Designing a minibinder against a Comamonas polymer-forming cytoskeletal protein

The starting design is a 69-residue minibinder that sits against the strands and loop near the C-terminus of its target, a polymer-forming cytoskeletal protein from Comamonas. All structures and outcomes here are computed predictions, untested by experiment.

Target sequence, possibly a single domain: MSTFEIDFQEQNIRARVPAGSELTGSIAYSTGLLLEGKVSGNLQLNGSLVLLQSGHLDGMVEIHGDAYVLGQMSVEKALIHGVLHIGTGAAVSGFVQARDFQLHAGADVSASLNRLT

Starting binder: RRRLRELEERLWRELVRAFFPNGNPEYVPSFEPLDEDERRFRLEAAYGGRRYRFVYDADEDNFELVGSR

Predicted complex (target, then binder):
Amino acid sequence: MSTFEIDFQEQNIRARVPAGSELTGSIAYSTGLLLEGKVSGNLQLNGSLVLLQSGHLDGMVEIHGDAYVLGQMSVEKALIHGVLHIGTGAAVSGFVQARDFQLHAGADVSASLNRLT
Amino acid sequence: RRRLRELEERLWRELVRAFFPNGNPEYVPSFEPLDEDERRFRLEAAYGGRRYRFVYDADEDNFELVGSR
Repeated sequence: MSTFEIDFQEQNIRARVPAGSELTGSIAYSTGLLLEGKVSGNLQLNGSLVLLQSGHLDGMVEIHGDAYVLGQMSVEKALIHGVLHIGTGAAVSGFVQARDFQLHAGADVSASLNRLT
Repeated sequence: RRRLRELEERLWRELVRAFFPNGNPEYVPSFEPLDEDERRFRLEAAYGGRRYRFVYDADEDNFELVGSR
């Protein structure tokens, strides 16, 4: 299992998509998001993302913060202004840009990862 | 020749910091230019049972992970 140390208070996680929920369309939060369910389409956060093992994120993504991925992220493009952490058992595909990365052992990364300059 | 080794060693350290800052990836000896003008370089890391292929672009001073297996 991933050993991410995530302090939800410090990451300002104030929104949640629970397991079993599916949101489709253009979704924006002014804070961070705990994603246990599925989001498809366009997602914009003014905060950090925590995508848990049960979570699925597809489409176009822009995160003004860090991202902690333990579930499945299948993007056409993701732009993460902070650090992208990819945990054990996570799957990330598509084209991803981030300020920096942190790949953990056992992460399944088929994405192209490009650092923001 | 000595400059290429120094570049290889520096690029490896920067690659580890950028993608595996809390990990201990193994260096895969595969450093080589991809162009005649030595603009882009290939690097590989082994980590967690996978191999990660990177391209460093000297003009952009940046790395891109381009594949893994």

The binder's first helix lays F19 against target F101, L113 and R115, and F20 against L103. Backbone hydrogen bonds join binder A18, F19 and L65 to target F101, L103 and L113, respectively. Binder Y47, R50 and Y52 meet the target from L103 to D108, while N62 and E64, on the third strand, hydrogen-bond to target R115 and S112.

Each candidate mutates the reference, the best binder so far, and is compared with it.

1. F to V at position 19, with L to I at position 65, ranks worse. In the reference, both side chains rest on target L113, and both backbones hydrogen-bond to the target. The candidate has no reliable pose. Lost aromatic surface or added β-branching may spoil the fit, so F19 and L65 stay.

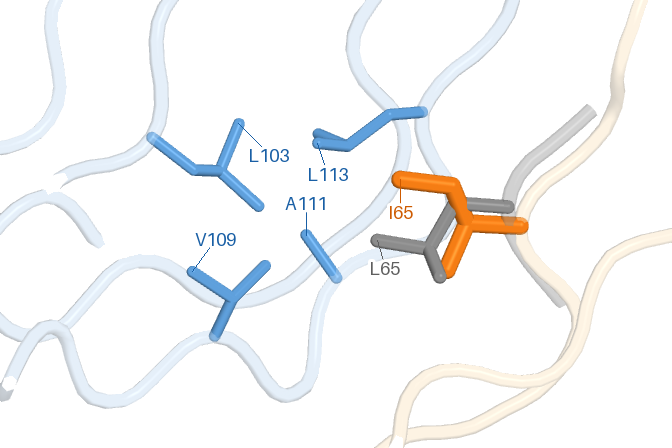
L to I at position 65, overlaid on the reference pose near target L103, V109, A111 and L113, with the old side chain gray, the new one orange and the target blue. The close-ups each come from a single predicted structure, whose polar contacts are dashed; the text follows the consensus of the predictions, so the two can differ.

2. S to N at position 68 ranks better and becomes the reference. In this binder loop, serine hydrogen-bonds to the backbone of target V109, whereas asparagine lies against S110 and pairs with it backbone to backbone. Binder G67 also takes over from E64 in bonding to target S112. The gain may come from closer backbone pairing.

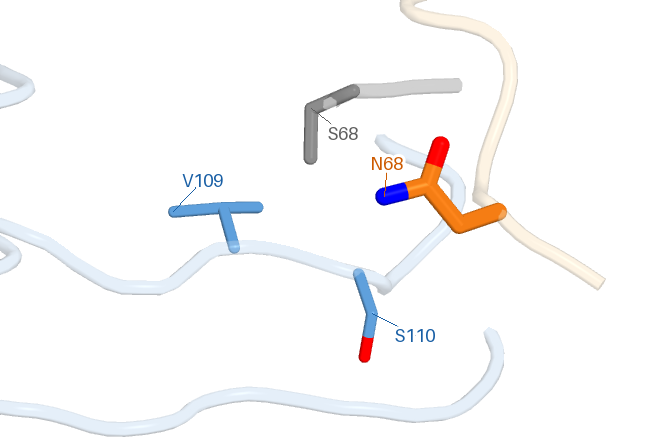
S to N at position 68 near target V109 and S110, with the old binder overlaid on the new pose.

3. G to E at position 67 is expected to give a weaker binder and is dropped. The glycine's backbone hydrogen-bonds to target S112, but with glutamate the binder cannot be placed confidently. This loop may need glycine's small size or backbone freedom.

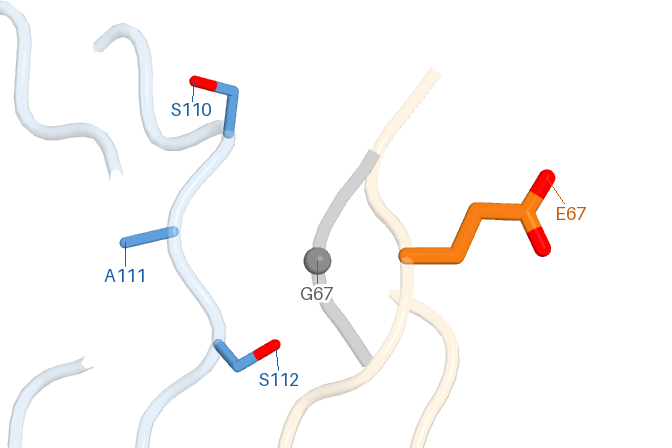
G to E at position 67, overlaid on the reference pose near target S110, A111 and S112.

4. With N to H at position 62 and N to L at position 68, the candidate ranks far lower. Binder N62 bonds to the backbone of target R115 and touches T117, while N68 pairs with S110. No dependable pose emerges, and either mutation could be responsible. Both asparagines stay.

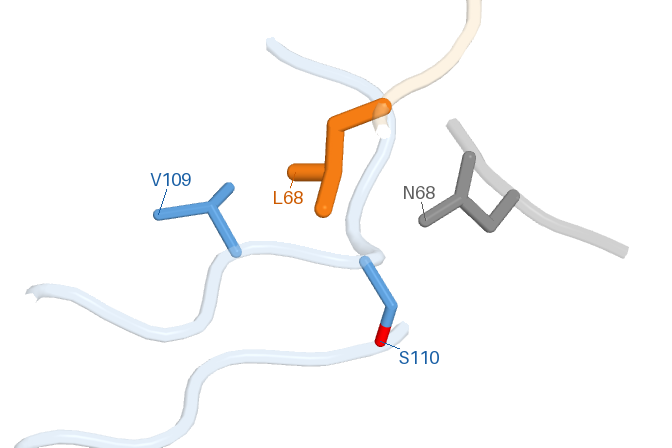
N to L at position 68, overlaid on the reference pose near target V109 and S110.

5. R to K at position 50, with N to D at position 62, ranks higher, and both carry forward. On the binder's second strand, lysine keeps the salt bridge to target D108 but loses arginine's bond to the A107 backbone. Aspartate trades a bond to the R115 backbone for a salt bridge with that residue. Binder Y52 gains contact with V109 and E64 regains S112, while A18 and G67 lose their backbone bonds. The new charge pair is a plausible benefit, though the mutations are not separated.

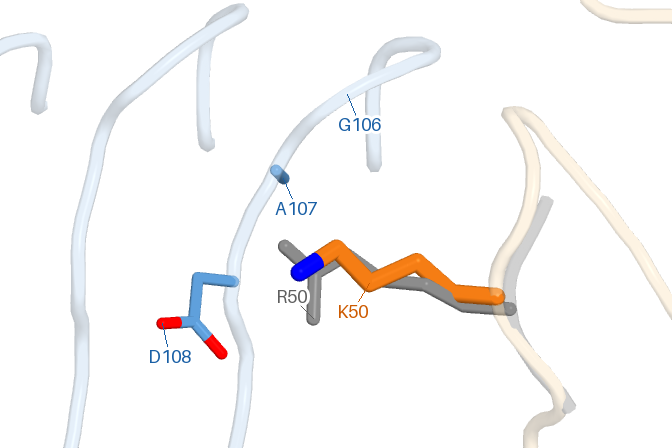
R to K at position 50 near target G106, A107 and D108.

6. D to S at position 62, E to D at position 64 and G to I at position 67 together rank much worse and are discarded. Serine cannot form the salt bridge to target R115, aspartate has less reach toward S112 and N114, and isoleucine adds bulk where glycine only grazes the target. The pose is uncertain, so these remain possible causes.

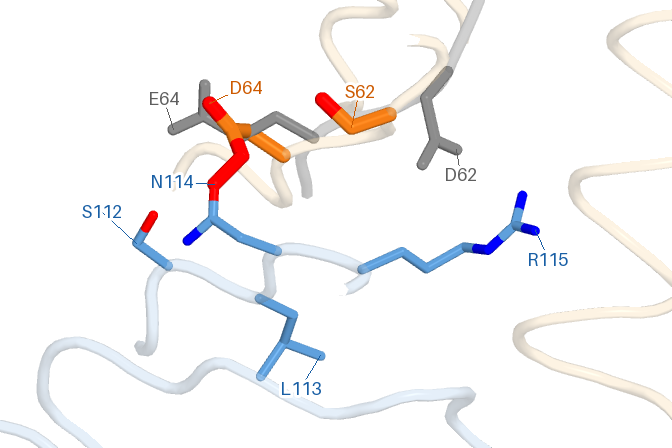
E to D at position 64 and D to S at position 62 near target S112, N114 and R115.

7. D to E at position 62, with E to M at position 64, gives a much weaker predicted binder, with no trustworthy pose. Glutamate keeps the charge facing target R115 but lengthens the side chain, and methionine lacks the carboxylate that bonds to S112. Retaining charge at 62 is not enough for this pair, and the reference stands.

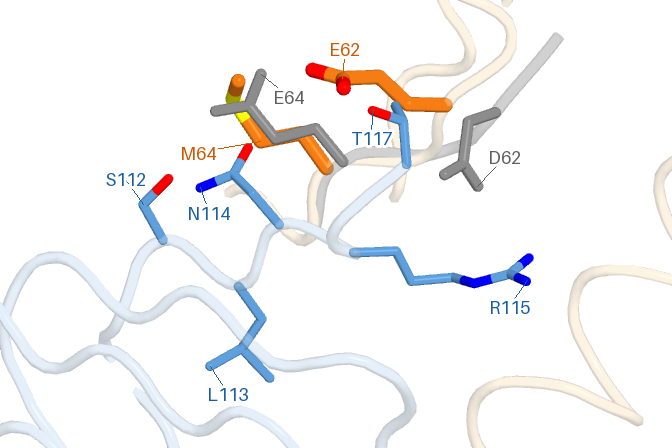
E to M at position 64 and D to E at position 62 near target S112, N114 and R115.

8. The candidate with F to V at position 20 and Y to R at position 52 ranks far worse. Both original rings cover target L103, and Y52 also touches V109 and bonds to the A107 backbone. No convincing pose remains, perhaps because a small side chain and a charged one cover this hydrophobic patch poorly. Both rings stay.

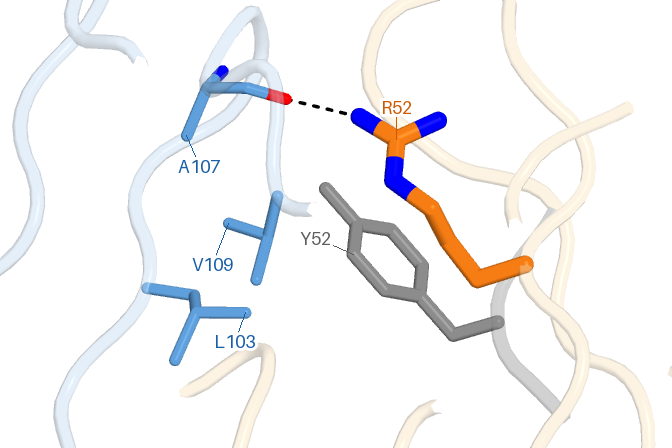
Y to R at position 52 near target L103, A107 and V109.

9. L to I at position 65, V to I at position 66 and G to M at position 67 rank far lower and are set aside. Binder L65 pairs with and packs against target L113, whereas V66 and G67 only brush the surface around A111. The candidate's placement is unresolved. Branching and extra bulk may disturb this strand and its loop.

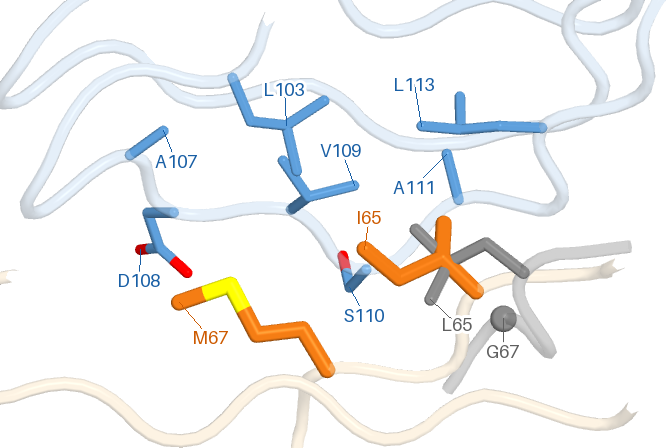
L to I at position 65 and G to M at position 67 near target V109, S110, A111 and L113.

10. Combining F to Y at position 20, E to L at position 64 and N to E at position 68 is expected to weaken binding greatly. This adds a hydroxyl near target L103, removes the side chain bond to S112 and puts a charge beside S110. Without a credible pose, the cause stays open. None is kept.

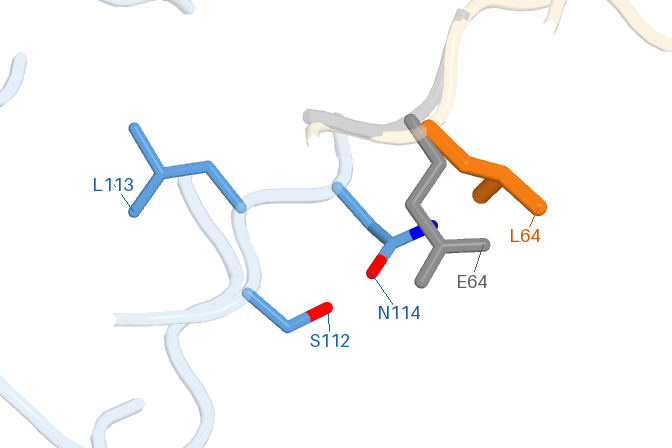
E to L at position 64, overlaid on the reference pose near target S112, L113 and N114.

11. V to D at position 66 ranks much lower and is dropped. Either residue only skims target A111, so direct contacts explain little. Nearby, binder G67 replaces E64 in bonding to target S112, and N68 no longer rests against S110. Aspartate may unsettle the binder's own loop.

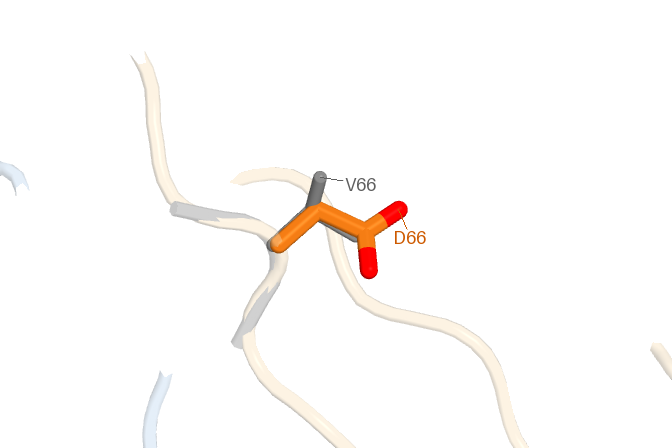
V to D at position 66, with no target residue close enough to draw.

12. On its own, D to S at position 62 ranks far worse and leaves the pose undetermined. Serine is shorter and neutral, so it cannot reproduce the salt bridge to target R115. Since neutral asparagine serves in earlier references, reach may matter as well as charge. D62 stays.

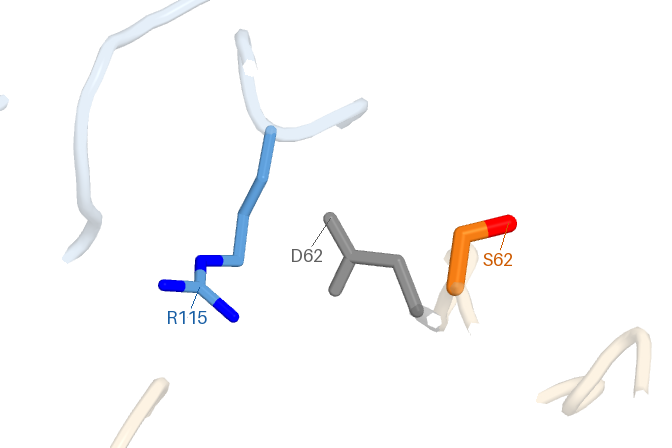
D to S at position 62 near target R115.

13. P to Q at position 21, N to D at position 22 and A to R at position 46 yield a stronger predicted binder, the new reference. In the loop after the helix, proline touches target Q102, while glutamine also contacts F101 and bonds to its backbone. D22 preserves the bond to Q102, and position 46 has no lasting target contact either way. Binder A18, Y47 and G67 gain backbone bonds to target F101, G106 and S112, as E64 releases S112. The added pairing may help, but no single mutation can be credited.

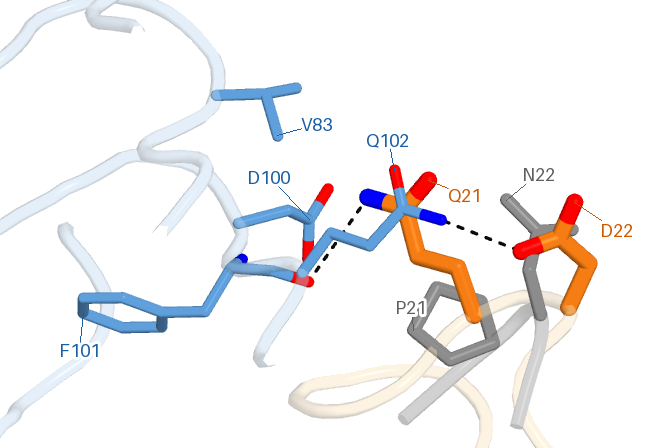
P to Q at position 21 and N to D at position 22 near target V83, D100, F101 and Q102.

14. K to R at position 50 and N to S at position 68, both returns to starting residues, rank much worse. Arginine keeps the salt bridge to target D108 and adds a bond to the G106 backbone. Serine bonds to V109 in place of S110. That shift may be costly, in keeping with candidate 2, but the contacts alone do not explain so large a drop. K50 and N68 remain.

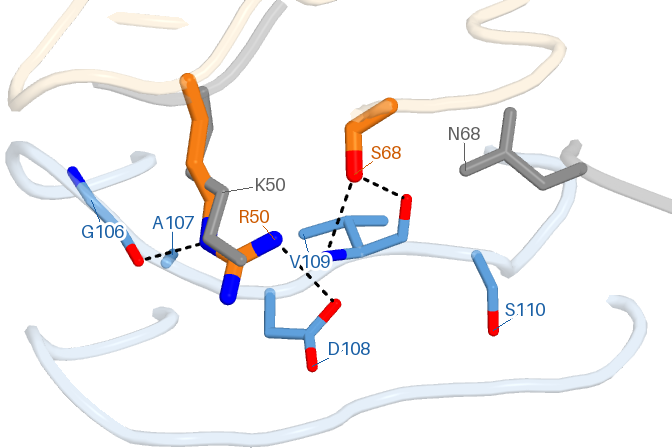
K to R at position 50 and N to S at position 68 near target G106, D108, V109 and S110.

15. F to A at position 20, with Q to V at position 21, ranks far below the reference and is discarded. Alanine removes the ring covering target L103, and valine cannot make glutamine's side chain bond to the F101 backbone. Either loss could explain why no pose is well supported.

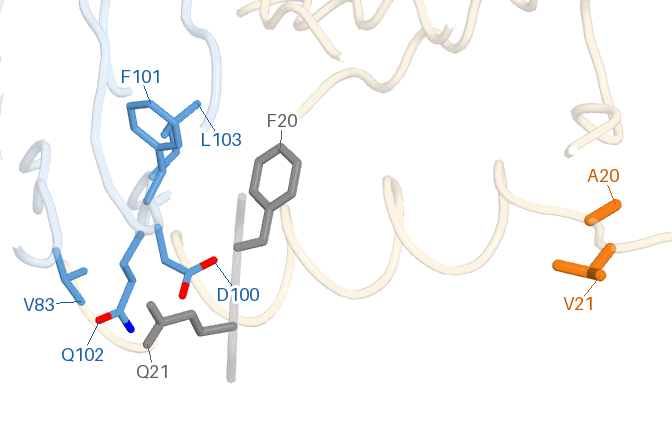
Q to V at position 21 and F to A at position 20, overlaid on the reference pose near target F101, Q102 and L103.

16. A much weaker binder is expected from F to S at position 20 with L to Y at position 65, and neither is kept. Serine offers little hydrophobic surface to target L103, while tyrosine may be too large for leucine's place against L113. With the pose in doubt, both explanations are tentative.

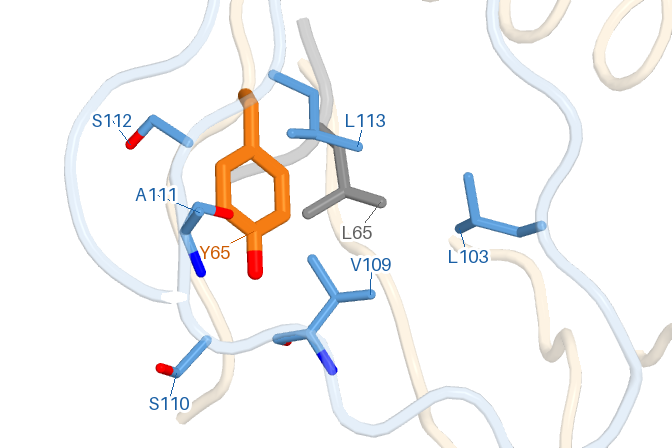
L to Y at position 65, overlaid on the reference pose near target L103, V109, A111 and L113.

17. R to P at position 13, with S to G at position 30, ranks better and becomes the reference. Neither the helix position nor the loop position contacts the target consistently, before or after. The bond to target S112 passes from binder G67 back to E64. Contacts do not explain the gain, and proline usually disrupts a helix, so this is no general recipe.

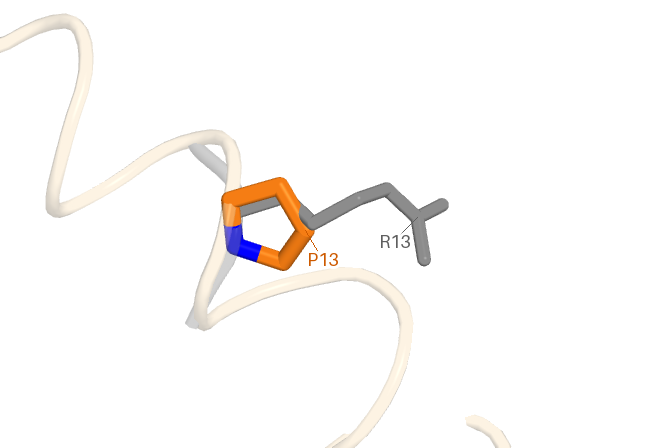
R to P at position 13, with no target residue close enough to draw.

18. F to M at position 19, with F to M at position 63, ranks far lower. M19 keeps contact with target F101 and the backbone bond to L103, but loses L113 and R115. M63 loses phenylalanine's marginal contact with those same residues. Binder Q21 gains L103 and H104, while A18 and D22 lose their hydrogen bonds. Flexible methionines may support this region less well than rings, and both phenylalanines stay.

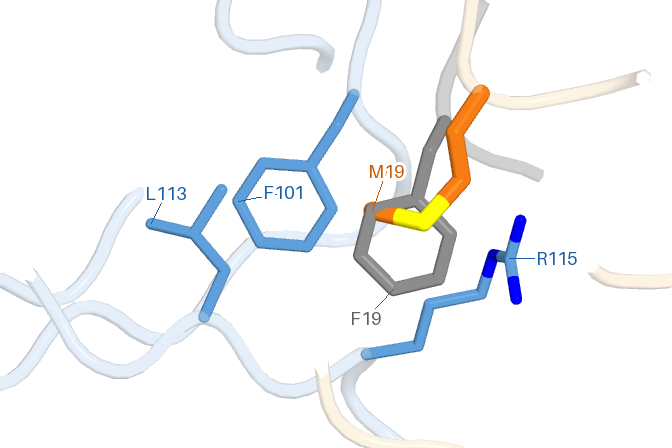
F to M at position 19 near target F101, L113 and R115.

19. F to Y at position 19 ranks about the same, leaving the reference unchanged. Tyrosine retains the packing against target F101, L113 and R115 and the backbone bond to L103. It adds a hydrogen bond to the L113 backbone, whose benefit may be offset by removing the hydroxyl from water.

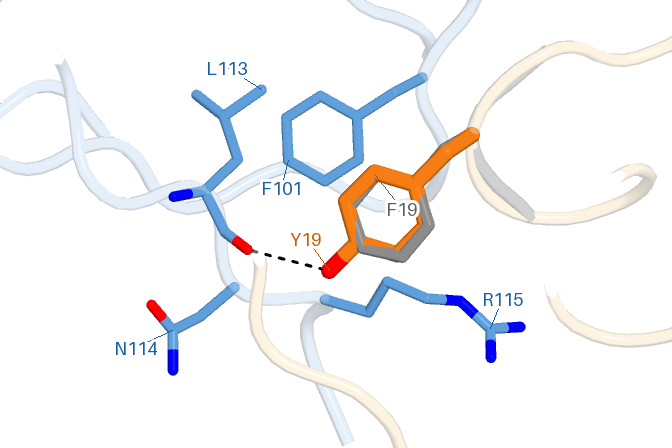
F to Y at position 19 near target F101, L113, N114 and R115.

The best design is candidate 17, which has a confidently predicted interface and ranks far better than the start. It differs by P13, Q21, D22, G30, R46, K50, D62 and N68.

Final binder: RRRLRELEERLWPELVRAFFQDGNPEYVPGFEPLDEDERRFRLEARYGGKRYRFVYDADEDDFELVGNR

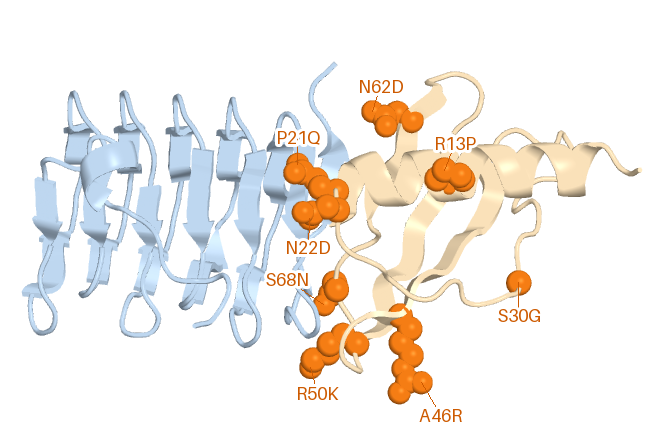
The final complex, with the target pale blue, the binder pale orange and side chains that differ from the start as orange spheres.

For this target, the predictions favor hydrophobic packing framed by backbone hydrogen bonds. Binder position 19 suits F or Y against target F101, L113 and R115. F20 and Y52 cover target L103, and L65 fits against L113, although replacements at these three binder positions are tested only in combinations. Backbone bonds from binder A18, F19, Y47, L65 and N68 run to target F101, L103, G106, L113 and S110, respectively.

Around this core, the predictions favor complementary charges, with binder K50 facing target D108 and D62 facing R115. They also favor polar partners, with binder Q21 and D22 at target Q102, E64 at S112 and N68 at S110. They argue against serine at 62, aspartate at 66, replacing the glycine at 67, and combinations that strip away the aromatic rings. An extra hydrogen bond alone does not ensure a higher rank.